# Meeting RsfS: an antibody interface, residue by residue

The target is the ribosomal silencing factor RsfS from a Chloroflexota bacterium, a protein family that keeps the two ribosomal subunits from joining. The binder is an antibody Fv, with its heavy chain marked H: and its light chain L:. Every structure and outcome below is computed, not measured, and whether any design really binds is unknown.

Target: MERPRRVKSPRKLPRKAEPQGILDFAHLAIDAVESKKGSAIVLLDVRNLSMFTDYFLICSGESERQIKAIAGGVQEALDTGGLRRLGHEGSAESGWVLLDYGDLMVHIFAPEQRDYYDLEELWKEAPRVVTIQ

Starting design: VH: EVQLVESGGGLVQPGGSLRLSCAASGYTISSFAMNWVRQAPGKGLEWVGMILLVYGLIRYNQKFKDRFTISVDKSKNTLYLQMNSLRAEDTAVYYCAREDDEIMSPAWGYWGQGTLVTVSS VL: DIQMTQSPSSLSASVGDRVTITCRASKTVSKSLAWYQQKPGKAPKLLIYSASSLYSGVPSRFSGSGSGTDFTLTISSLQPEDFATYYCQQLKSSPTTFGQGTKVEIK

Predicted structure:
Amino acid sequence: MERPRRVKSPRKLPRKAEPQGILDFAHLAIDAVESKKGSAIVLLDVRNLSMFTDYFLICSGESERQIKAIAGGVQEALDTGGLRRLGHEGSAESGWVLLDYGDLMVHIFAPEQRDYYDLEELWKEAPRVVTIQ
Amino acid sequence: EVQLVESGGGLVQPGGSLRLSCAASGYTISSFAMNWVRQAPGKGLEWVGMILLVYGLIRYNQKFKDRFTISVDKSKNTLYLQMNSLRAEDTAVYYCAREDDEIMSPAWGYWGQGTLVTVSS
Amino acid sequence: DIQMTQSPSSLSASVGDRVTITCRASKTVSKSLAWYQQKPGKAPKLLIYSASSLYSGVPSRFSGSGSGTDFTLTISSLQPEDFATYYCQQLKSSPTTFGQGTKVEIK
């Protein structure tokens, strides 16, 4: 079942520098991934390919512990920025975590899982907004 | 405990259709990548395809894409393989299989017992 | 598609022997390789994942090694219950593919 579009909500608390749209939230998530030493970061623009989300952020963690840290860091950064999480799938133990923020989907993979599922090939027509090794 | 039980195999004539089922218990089937694999008599294993419903991911071995369809019924916690335009070469035991979510690998730790499909006039 | 080639196709060995089975990929699969054991009339059982990691409940006499294109499954001391066919599987790229199998017979 595909999830509904995110309903806009009042911000809980303003930040010193507030995010100004889903791309600003995507960059906050990227910063969080990097702060937890996540790697192979790709941000895909799927606005012309998906009816239910605007961006996929895909990144890698090398261990269960690192994947948990990346997921926690992303959740903290986006919550502080005022973007509510709508869902969570998978687990660090399985090597694939999906954090659903409505207009942004964050995929955190172990490398073997990432190669096997190869979401980037599935969405190969999507422009790559960010690529960080 | 995770269990997978295939059913729906049997004898079918060439050109016919058959739907296989894989009933899952011990977990929510839509949250895991579910695979179909077949094994012709005396032969090795051949991947048919996979579905991971919550991510909207479906992949087929291109050999079967036009004739076979993989689906999930969440309310029955059941994976299906719809096979059309069957040929003698489709005679095989069909297994469903799932990754183990406690290892950081897509390798398949859970398998059903298999169901035999025989395509013969 | 990545072709997986196993060697030998079959072998016979005595209880206690060291048995080595090889698997070669037509392109690099890094460490994305699994080994399965299959007994007649039964589904395969996972033995080794990620080329060298032992799956839970598998006896320690089984081990895997290799990376890239060349992989080995070793049974350090063959037991009567190890009579089976063994398959490798690459999990690097779609479609996932299997070796043709190696039948191990106990004398």

Numbering runs sequentially along each chain. In the modelled starting pose, CDR-H2 lies over an aromatic patch: H:Tyr55 packs against target Trp96 and Leu98, H:Leu52 against Trp96, H:Leu57 against Leu119, and H:Met50 against Tyr117. CDR-H3 reaches a neighboring groove, where H:Met104 nestles among target Ser63, Glu64, Gly95 and Ala110. The light chain covers the acidic helix, with L:Leu91 on target Tyr116, L:Lys92 paired with Asp115, and L:Ser50 hydrogen-bonded to Glu112.

Each trial modifies the parent, meaning the best design so far. Replacements are carried forward only when the whole set is predicted to bind better.

## The tips of CDR-H2 and CDR-H3

In trial 1, with H:Tyr55 to Phe, H:Met104 to Arg and H:Ser105 to Ala introduced, the predicted affinity for the target falls sharply, and the parent stays. The model finds no settled placement, so there are no new contacts to read. In the parent, H:Met104 fills its groove and H:Ser105 hydrogen-bonds to target Glu112. A charged arginine is probably a poor substitute for methionine there, but the three replacements cannot be separated.

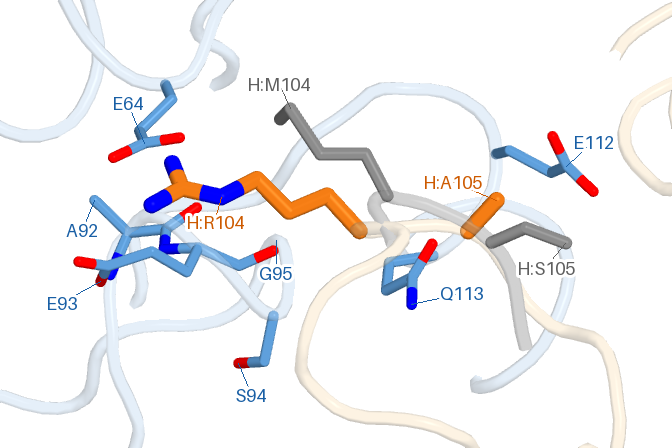
H:Met104 to Arg and H:Ser105 to Ala, old side chains gray and new ones orange, near target residues in blue, including Glu64, Gly95 and Glu112. Only one of the repeated predictions is pictured each time, with dashes for its possible hydrogen bonds; the text follows the consensus of the predictions, so the two can differ.

In trial 2, with H:Tyr55 to Trp, H:Asp101 to Asn and H:Ser105 to His, the binder is predicted to hold the target far less firmly than the parent, which stands. Again no reliable pose emerges. The parent's H:Tyr55 lies on target Trp96 and Leu98, while H:Asp101 bonds backbone to backbone with Ser94. Tryptophan and histidine both add bulk, which may crowd these contacts, though no single replacement can be blamed.

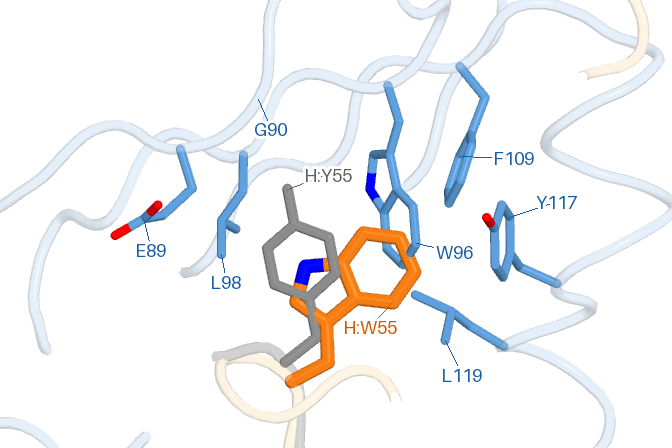
H:Tyr55 to Trp, laid onto the earlier pose, near target Trp96, Leu98 and Tyr117.

In trial 3, under H:Val54 to Ile, H:Tyr55 to Phe and H:Asp101 to Gln, predicted binding is about the same, so the parent is kept. H:Ile54 packs on target Glu89 and Trp96, where valine made only slight contact with Glu89. H:Phe55 keeps Trp96 but trades Leu98 for His107 and Leu119. H:Gln101 retains the backbone bond to Ser94. One aromatic ring replaces another at position 55, which fits a small net effect.

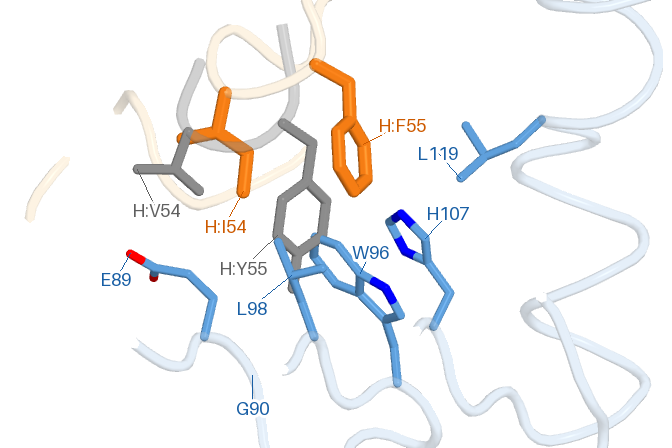
H:Tyr55 to Phe and H:Val54 to Ile, near target Glu89, Trp96, His107 and Leu119.

## The light-chain face

In trial 4, the consequence of H:Thr28 to Pro, H:Ile58 to Leu and L:Ser94 to Met is strengthened predicted binding, and all three join the parent. Neither heavy-chain position has a steady target contact before or after. L:Met94, however, packs on target Tyr116 and Tyr117, which the serine did not reach. A longer, greasy side chain suits two aromatic neighbors, so it is the likeliest contributor, though not isolated here.

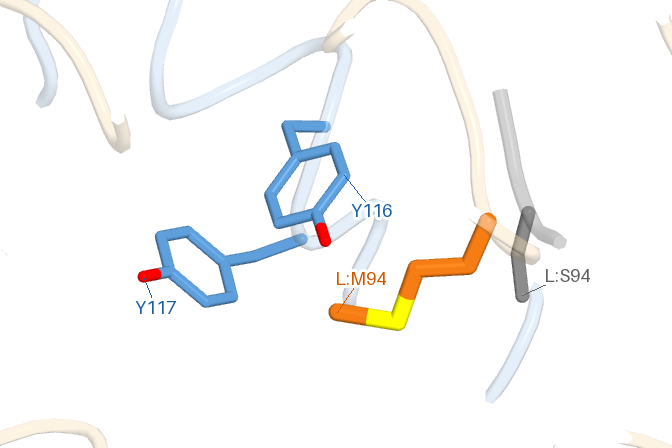
L:Ser94 to Met, beside target Tyr116 and Tyr117.

In trial 5, L:Leu91 to Lys is predicted to be strongly detrimental to binding, and the parent stands. L:Leu91 packs on target Tyr116; with lysine, the model no longer settles on a pose. The likely reason is that a charged side chain replaces a greasy one at a packing position.

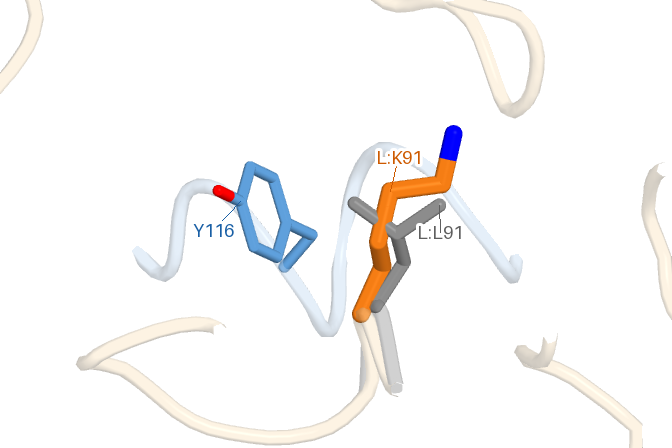
L:Leu91 to Lys, laid onto the earlier pose, near target Tyr116.

In trial 6, with H:Leu53 to Phe, L:Ser32 to Asp and L:Ser50 to His introduced, predicted affinity falls steeply, and the parent stays. H:Phe53, like the leucine, has no steady target contact. L:Asp32 puts a negative charge close to target Glu112, and L:His50 loses the serine's hydrogen bond to that same residue. The pose shifts, and H:Met104 loses its packing on Ser63. Repulsion between like charges may contribute, but the set was tested only together.

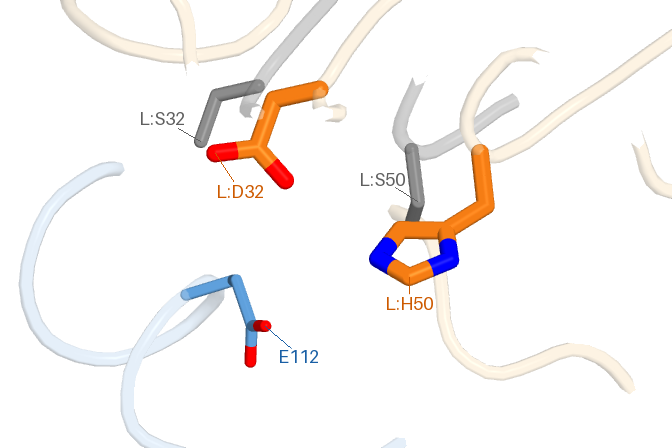
L:Ser32 to Asp and L:Ser50 to His, near target Glu112.

## The aromatic patch and the acidic edge of CDR-H3

In trial 7, with H:Tyr55 to Leu and H:Leu57 to Ile, the binder is predicted to hold the target more firmly, and both replacements are carried forward. H:Leu55 still packs on target Trp96 but gives up the tyrosine's contacts with Glu89 and Leu98 and its hydrogen bond to the Trp96 backbone. H:Ile57 exchanges Trp96 for Leu119 while keeping Tyr117. Nearby, H:Ser31 gains a hydrogen bond to Glu89, H:Leu52 packs on Tyr117 and H:Val54 on Trp96. The smaller leucine may leave room for these neighbors.

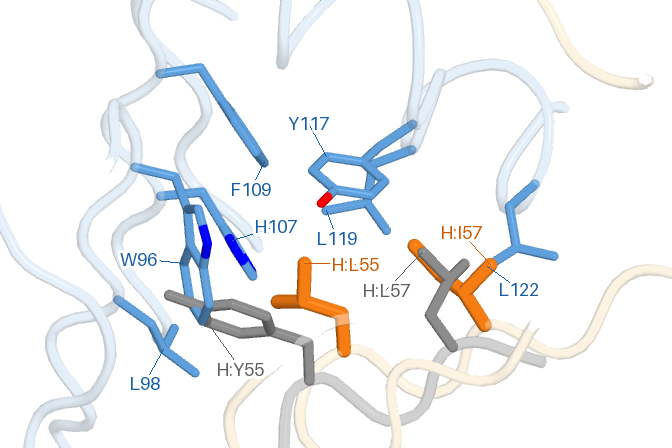
H:Tyr55 to Leu and H:Leu57 to Ile, near target Trp96, Tyr117 and Leu119.

In trial 8, under H:Glu102 to Asp, predicted binding is worse, and the parent stands. Both side chains make only slight contact with target Glu93 and both are negatively charged. The contacts do not explain the loss.

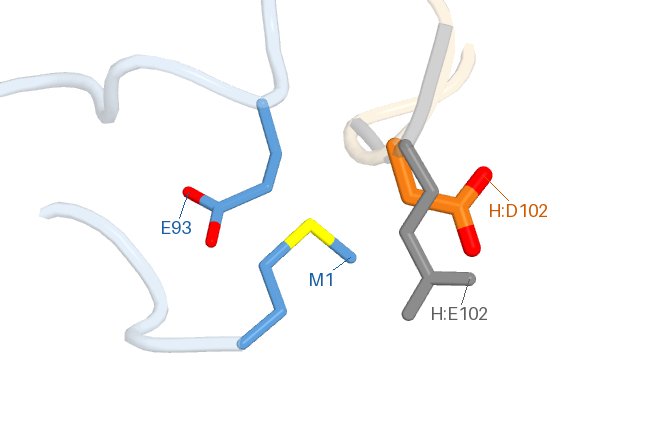
H:Glu102 to Asp, near target Met1 and Glu93.

In trial 9, the consequence of H:Ser105 to Val and H:Pro106 to Gly is much weaker predicted binding, so neither is kept. In the parent, the backbone of H:Ser105 hydrogen-bonds to target Gln113, and H:Pro106 packs on Glu112, Gln113 and Tyr116. No dependable pose remains. Glycine has no side chain with which to replace the proline's packing, a plausible part of the loss.

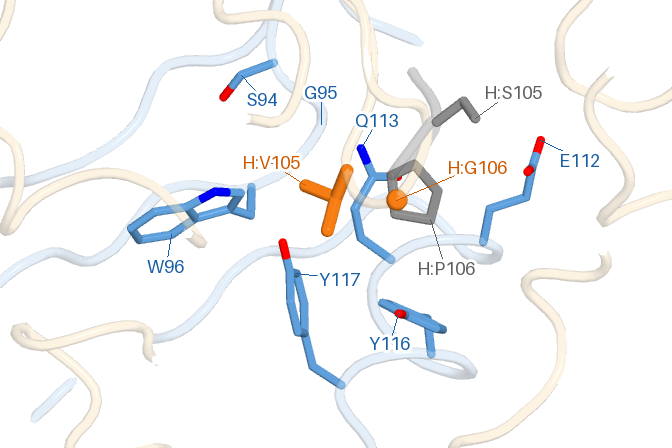
H:Ser105 to Val and H:Pro106 to Gly, laid onto the earlier pose, near target Glu112, Gln113 and Tyr116.

## Around the acidic helix and its neighbors

In trial 10, L:Ser32 to Arg with L:Ser93 to Tyr is predicted to be strongly detrimental to binding, and the parent stays. L:Arg32 forms a salt bridge with target Asp115, but L:Lys92 loses its own to the same residue. L:Tyr93 touches Tyr116 only lightly, as the serine did. Exchanging one charge pair for another offers no clear gain, but that alone does not explain so large a drop.

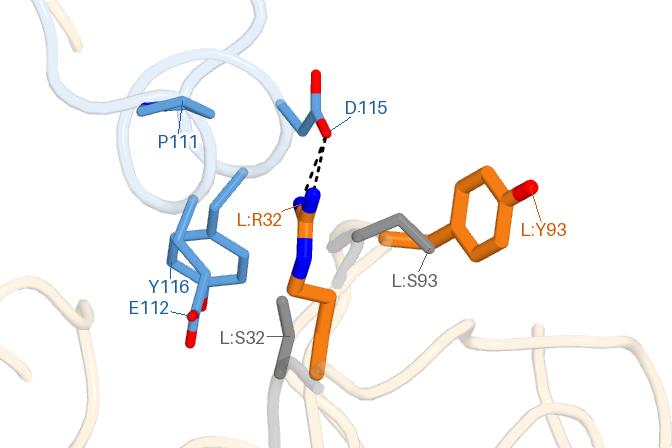
L:Ser32 to Arg and L:Ser93 to Tyr, near target Glu112, Asp115 and Tyr116.

In trial 11, with H:Ile57 to Leu and H:Met104 to Glu introduced, predicted affinity falls sharply, and the parent is retained. H:Leu57 keeps target Tyr117 but loses Leu119. H:Glu104 hydrogen-bonds to the backbone of Glu64, yet its negative charge sits close to that residue's own, and the methionine's packing on Ser63, Gly95 and Ala110 disappears. Like charges and lost packing probably both count against this pair.

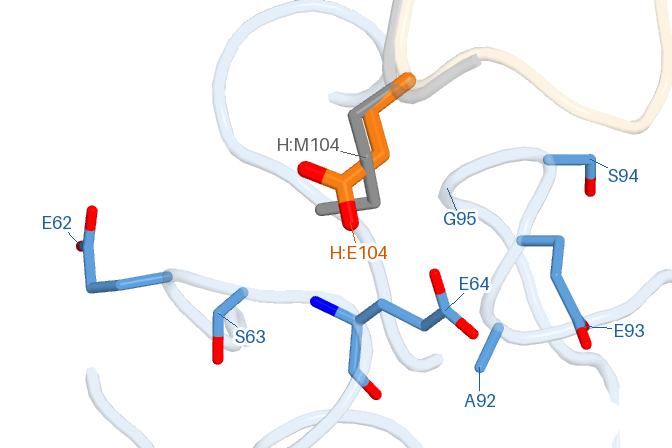
H:Met104 to Glu, near target Ser63, Glu64 and Gly95.

In trial 12, with L:Met94 to Leu, the binder is predicted to hold the target less firmly, and methionine stays in the parent. Leucine still packs on target Tyr116 but no longer on Tyr117. Its shorter side chain is the likely reason.

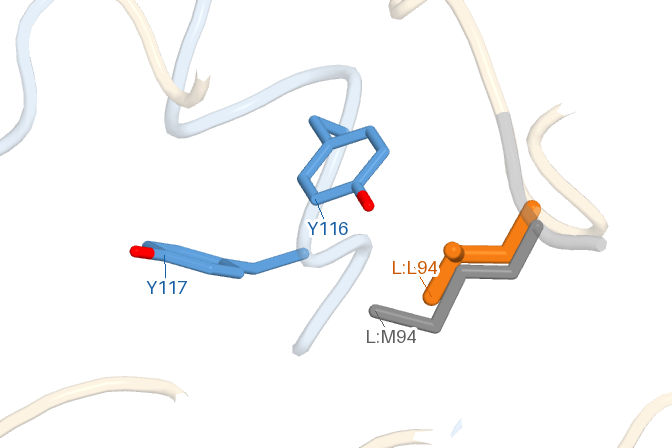
L:Met94 to Leu, near target Tyr116 and Tyr117.

In trial 13, under H:Leu55 to Arg, H:Glu102 to Leu and L:Thr96 to Tyr, predicted binding is much worse, and the parent stands. H:Leu55 packs on target Trp96 and L:Thr96 on Tyr116, while H:Glu102 only grazes Glu93. The model cannot place the variant with confidence. Arginine brings charge to a greasy contact, a possible factor among three.

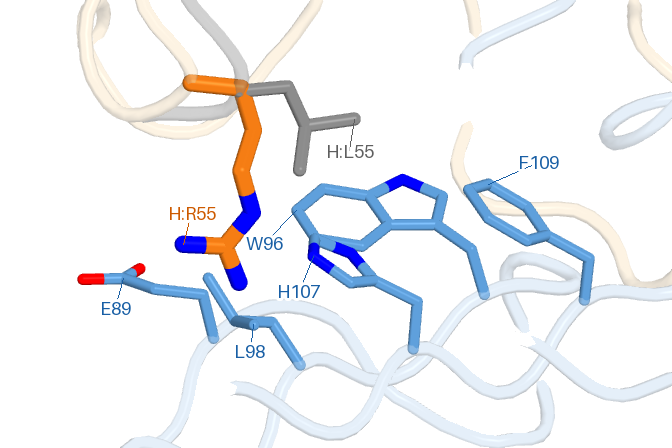
H:Leu55 to Arg, laid onto the earlier pose, near target Trp96, Leu98 and Phe109.

## From the CDR-H3 turn back to CDR-H2

In trial 14, the consequence of H:Ser105 to Leu is weakened predicted binding, and serine is retained. The leucine packs on target Glu112, but the backbone bond from position 105 to Gln113 passes to H:Met104. H:Ile103 loses its backbone bond with Glu93, and H:Pro106 its packing on Glu112. The bulkier side chain probably disturbs the loop.

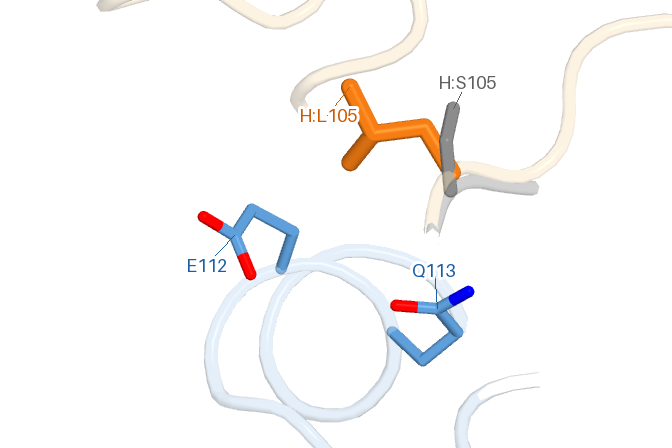
H:Ser105 to Leu, near target Glu112 and Gln113.

In trial 15, H:Ser105 to Ile, L:Ser50 to Asn and L:Leu91 to Val are together predicted to be detrimental to binding, and the parent stays. H:Ile105 packs on target Glu112 but loses the backbone bond to Gln113, and H:Ile103 again loses Glu93. L:Asn50 has no steady contact in place of the serine's bond to Glu112, while L:Val91 still packs on Tyr116. Added bulk at H:105 may again be disruptive, though the set does not isolate it.

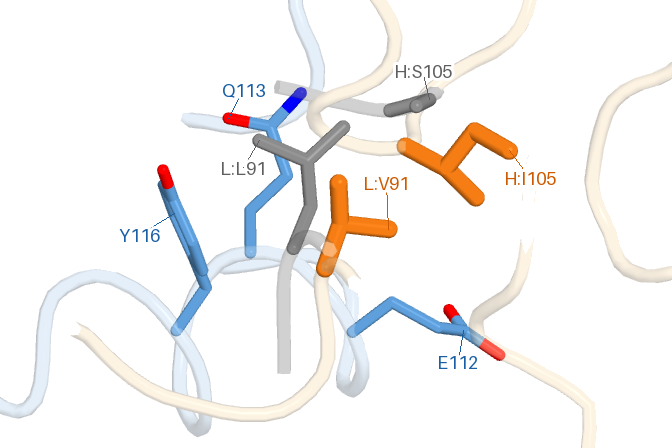
H:Ser105 to Ile and L:Leu91 to Val, near target Glu112, Gln113 and Tyr116.

In trial 16, with H:Leu52 to Phe introduced, the predicted affinity of the binder for the target rises, and phenylalanine enters the parent. The leucine packs on target Tyr117; the phenylalanine covers both Trp96 and Tyr117, and H:Leu55 gains Tyr117 as well. A larger, aromatic side chain plausibly suits this aromatic patch.

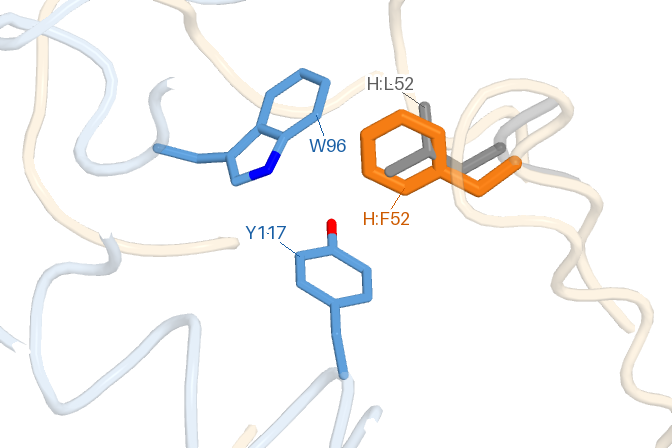
H:Leu52 to Phe, near target Trp96 and Tyr117.

## The finished interface

The last parent is the best design overall, predicted to bind far better than the start. It carries H:Thr28 to Pro, H:Leu52 to Phe, H:Tyr55 to Leu, H:Leu57 to Ile, H:Ile58 to Leu and L:Ser94 to Met.

Final design: VH: EVQLVESGGGLVQPGGSLRLSCAASGYPISSFAMNWVRQAPGKGLEWVGMIFLVLGILRYNQKFKDRFTISVDKSKNTLYLQMNSLRAEDTAVYYCAREDDEIMSPAWGYWGQGTLVTVSS VL: DIQMTQSPSSLSASVGDRVTITCRASKTVSKSLAWYQQKPGKAPKLLIYSASSLYSGVPSRFSGSGSGTDFTLTISSLQPEDFATYYCQQLKSMPTTFGQGTKVEIK

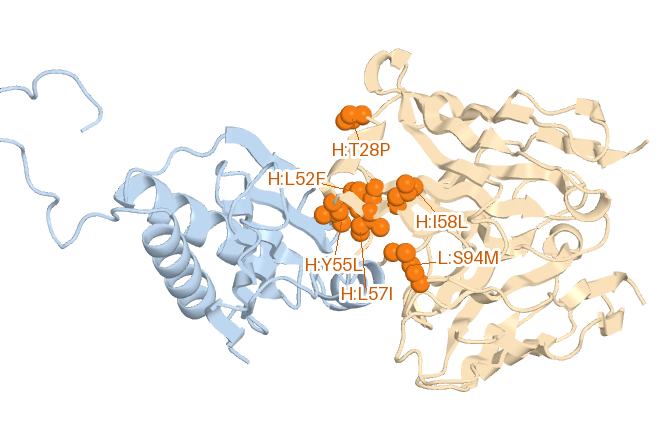
The whole final complex, target pale blue and binder pale orange, with side chains that differ from the start as orange spheres.

## What this target wants from a binder

The predictions favor a greasy CDR-H2 over target Trp96 and Tyr117. Phenylalanine at H:52 has the clearest support, since it was tested alone. Leucine at H:55 and isoleucine at H:57 improved the design only as a pair; tryptophan and arginine at H:55 appeared in sets that fared much worse.

In CDR-H3, they favor methionine at H:104, in the groove by Glu64 and Gly95. Both charged substitutes came in losing sets. Serine at H:105 is preferred: leucine alone weakened predicted binding, and alanine, histidine, valine and isoleucine all fell within losing combinations. Keeping H:Glu102 is also favored, for reasons the contacts leave open, as is H:Pro106, with less certainty.

On the light chain, target Tyr116 and Tyr117 call for greasy side chains: leucine rather than lysine at L:91, and methionine rather than leucine at L:94. Near the acidic Glu112 and Asp115, the predictions favor small serines at L:32 and L:50 beside L:Lys92, whose salt bridge to Asp115 persists in the final model. Avoid adding negative charge near Glu112 or Glu64, and do not assume that a new salt bridge will pay for one it displaces.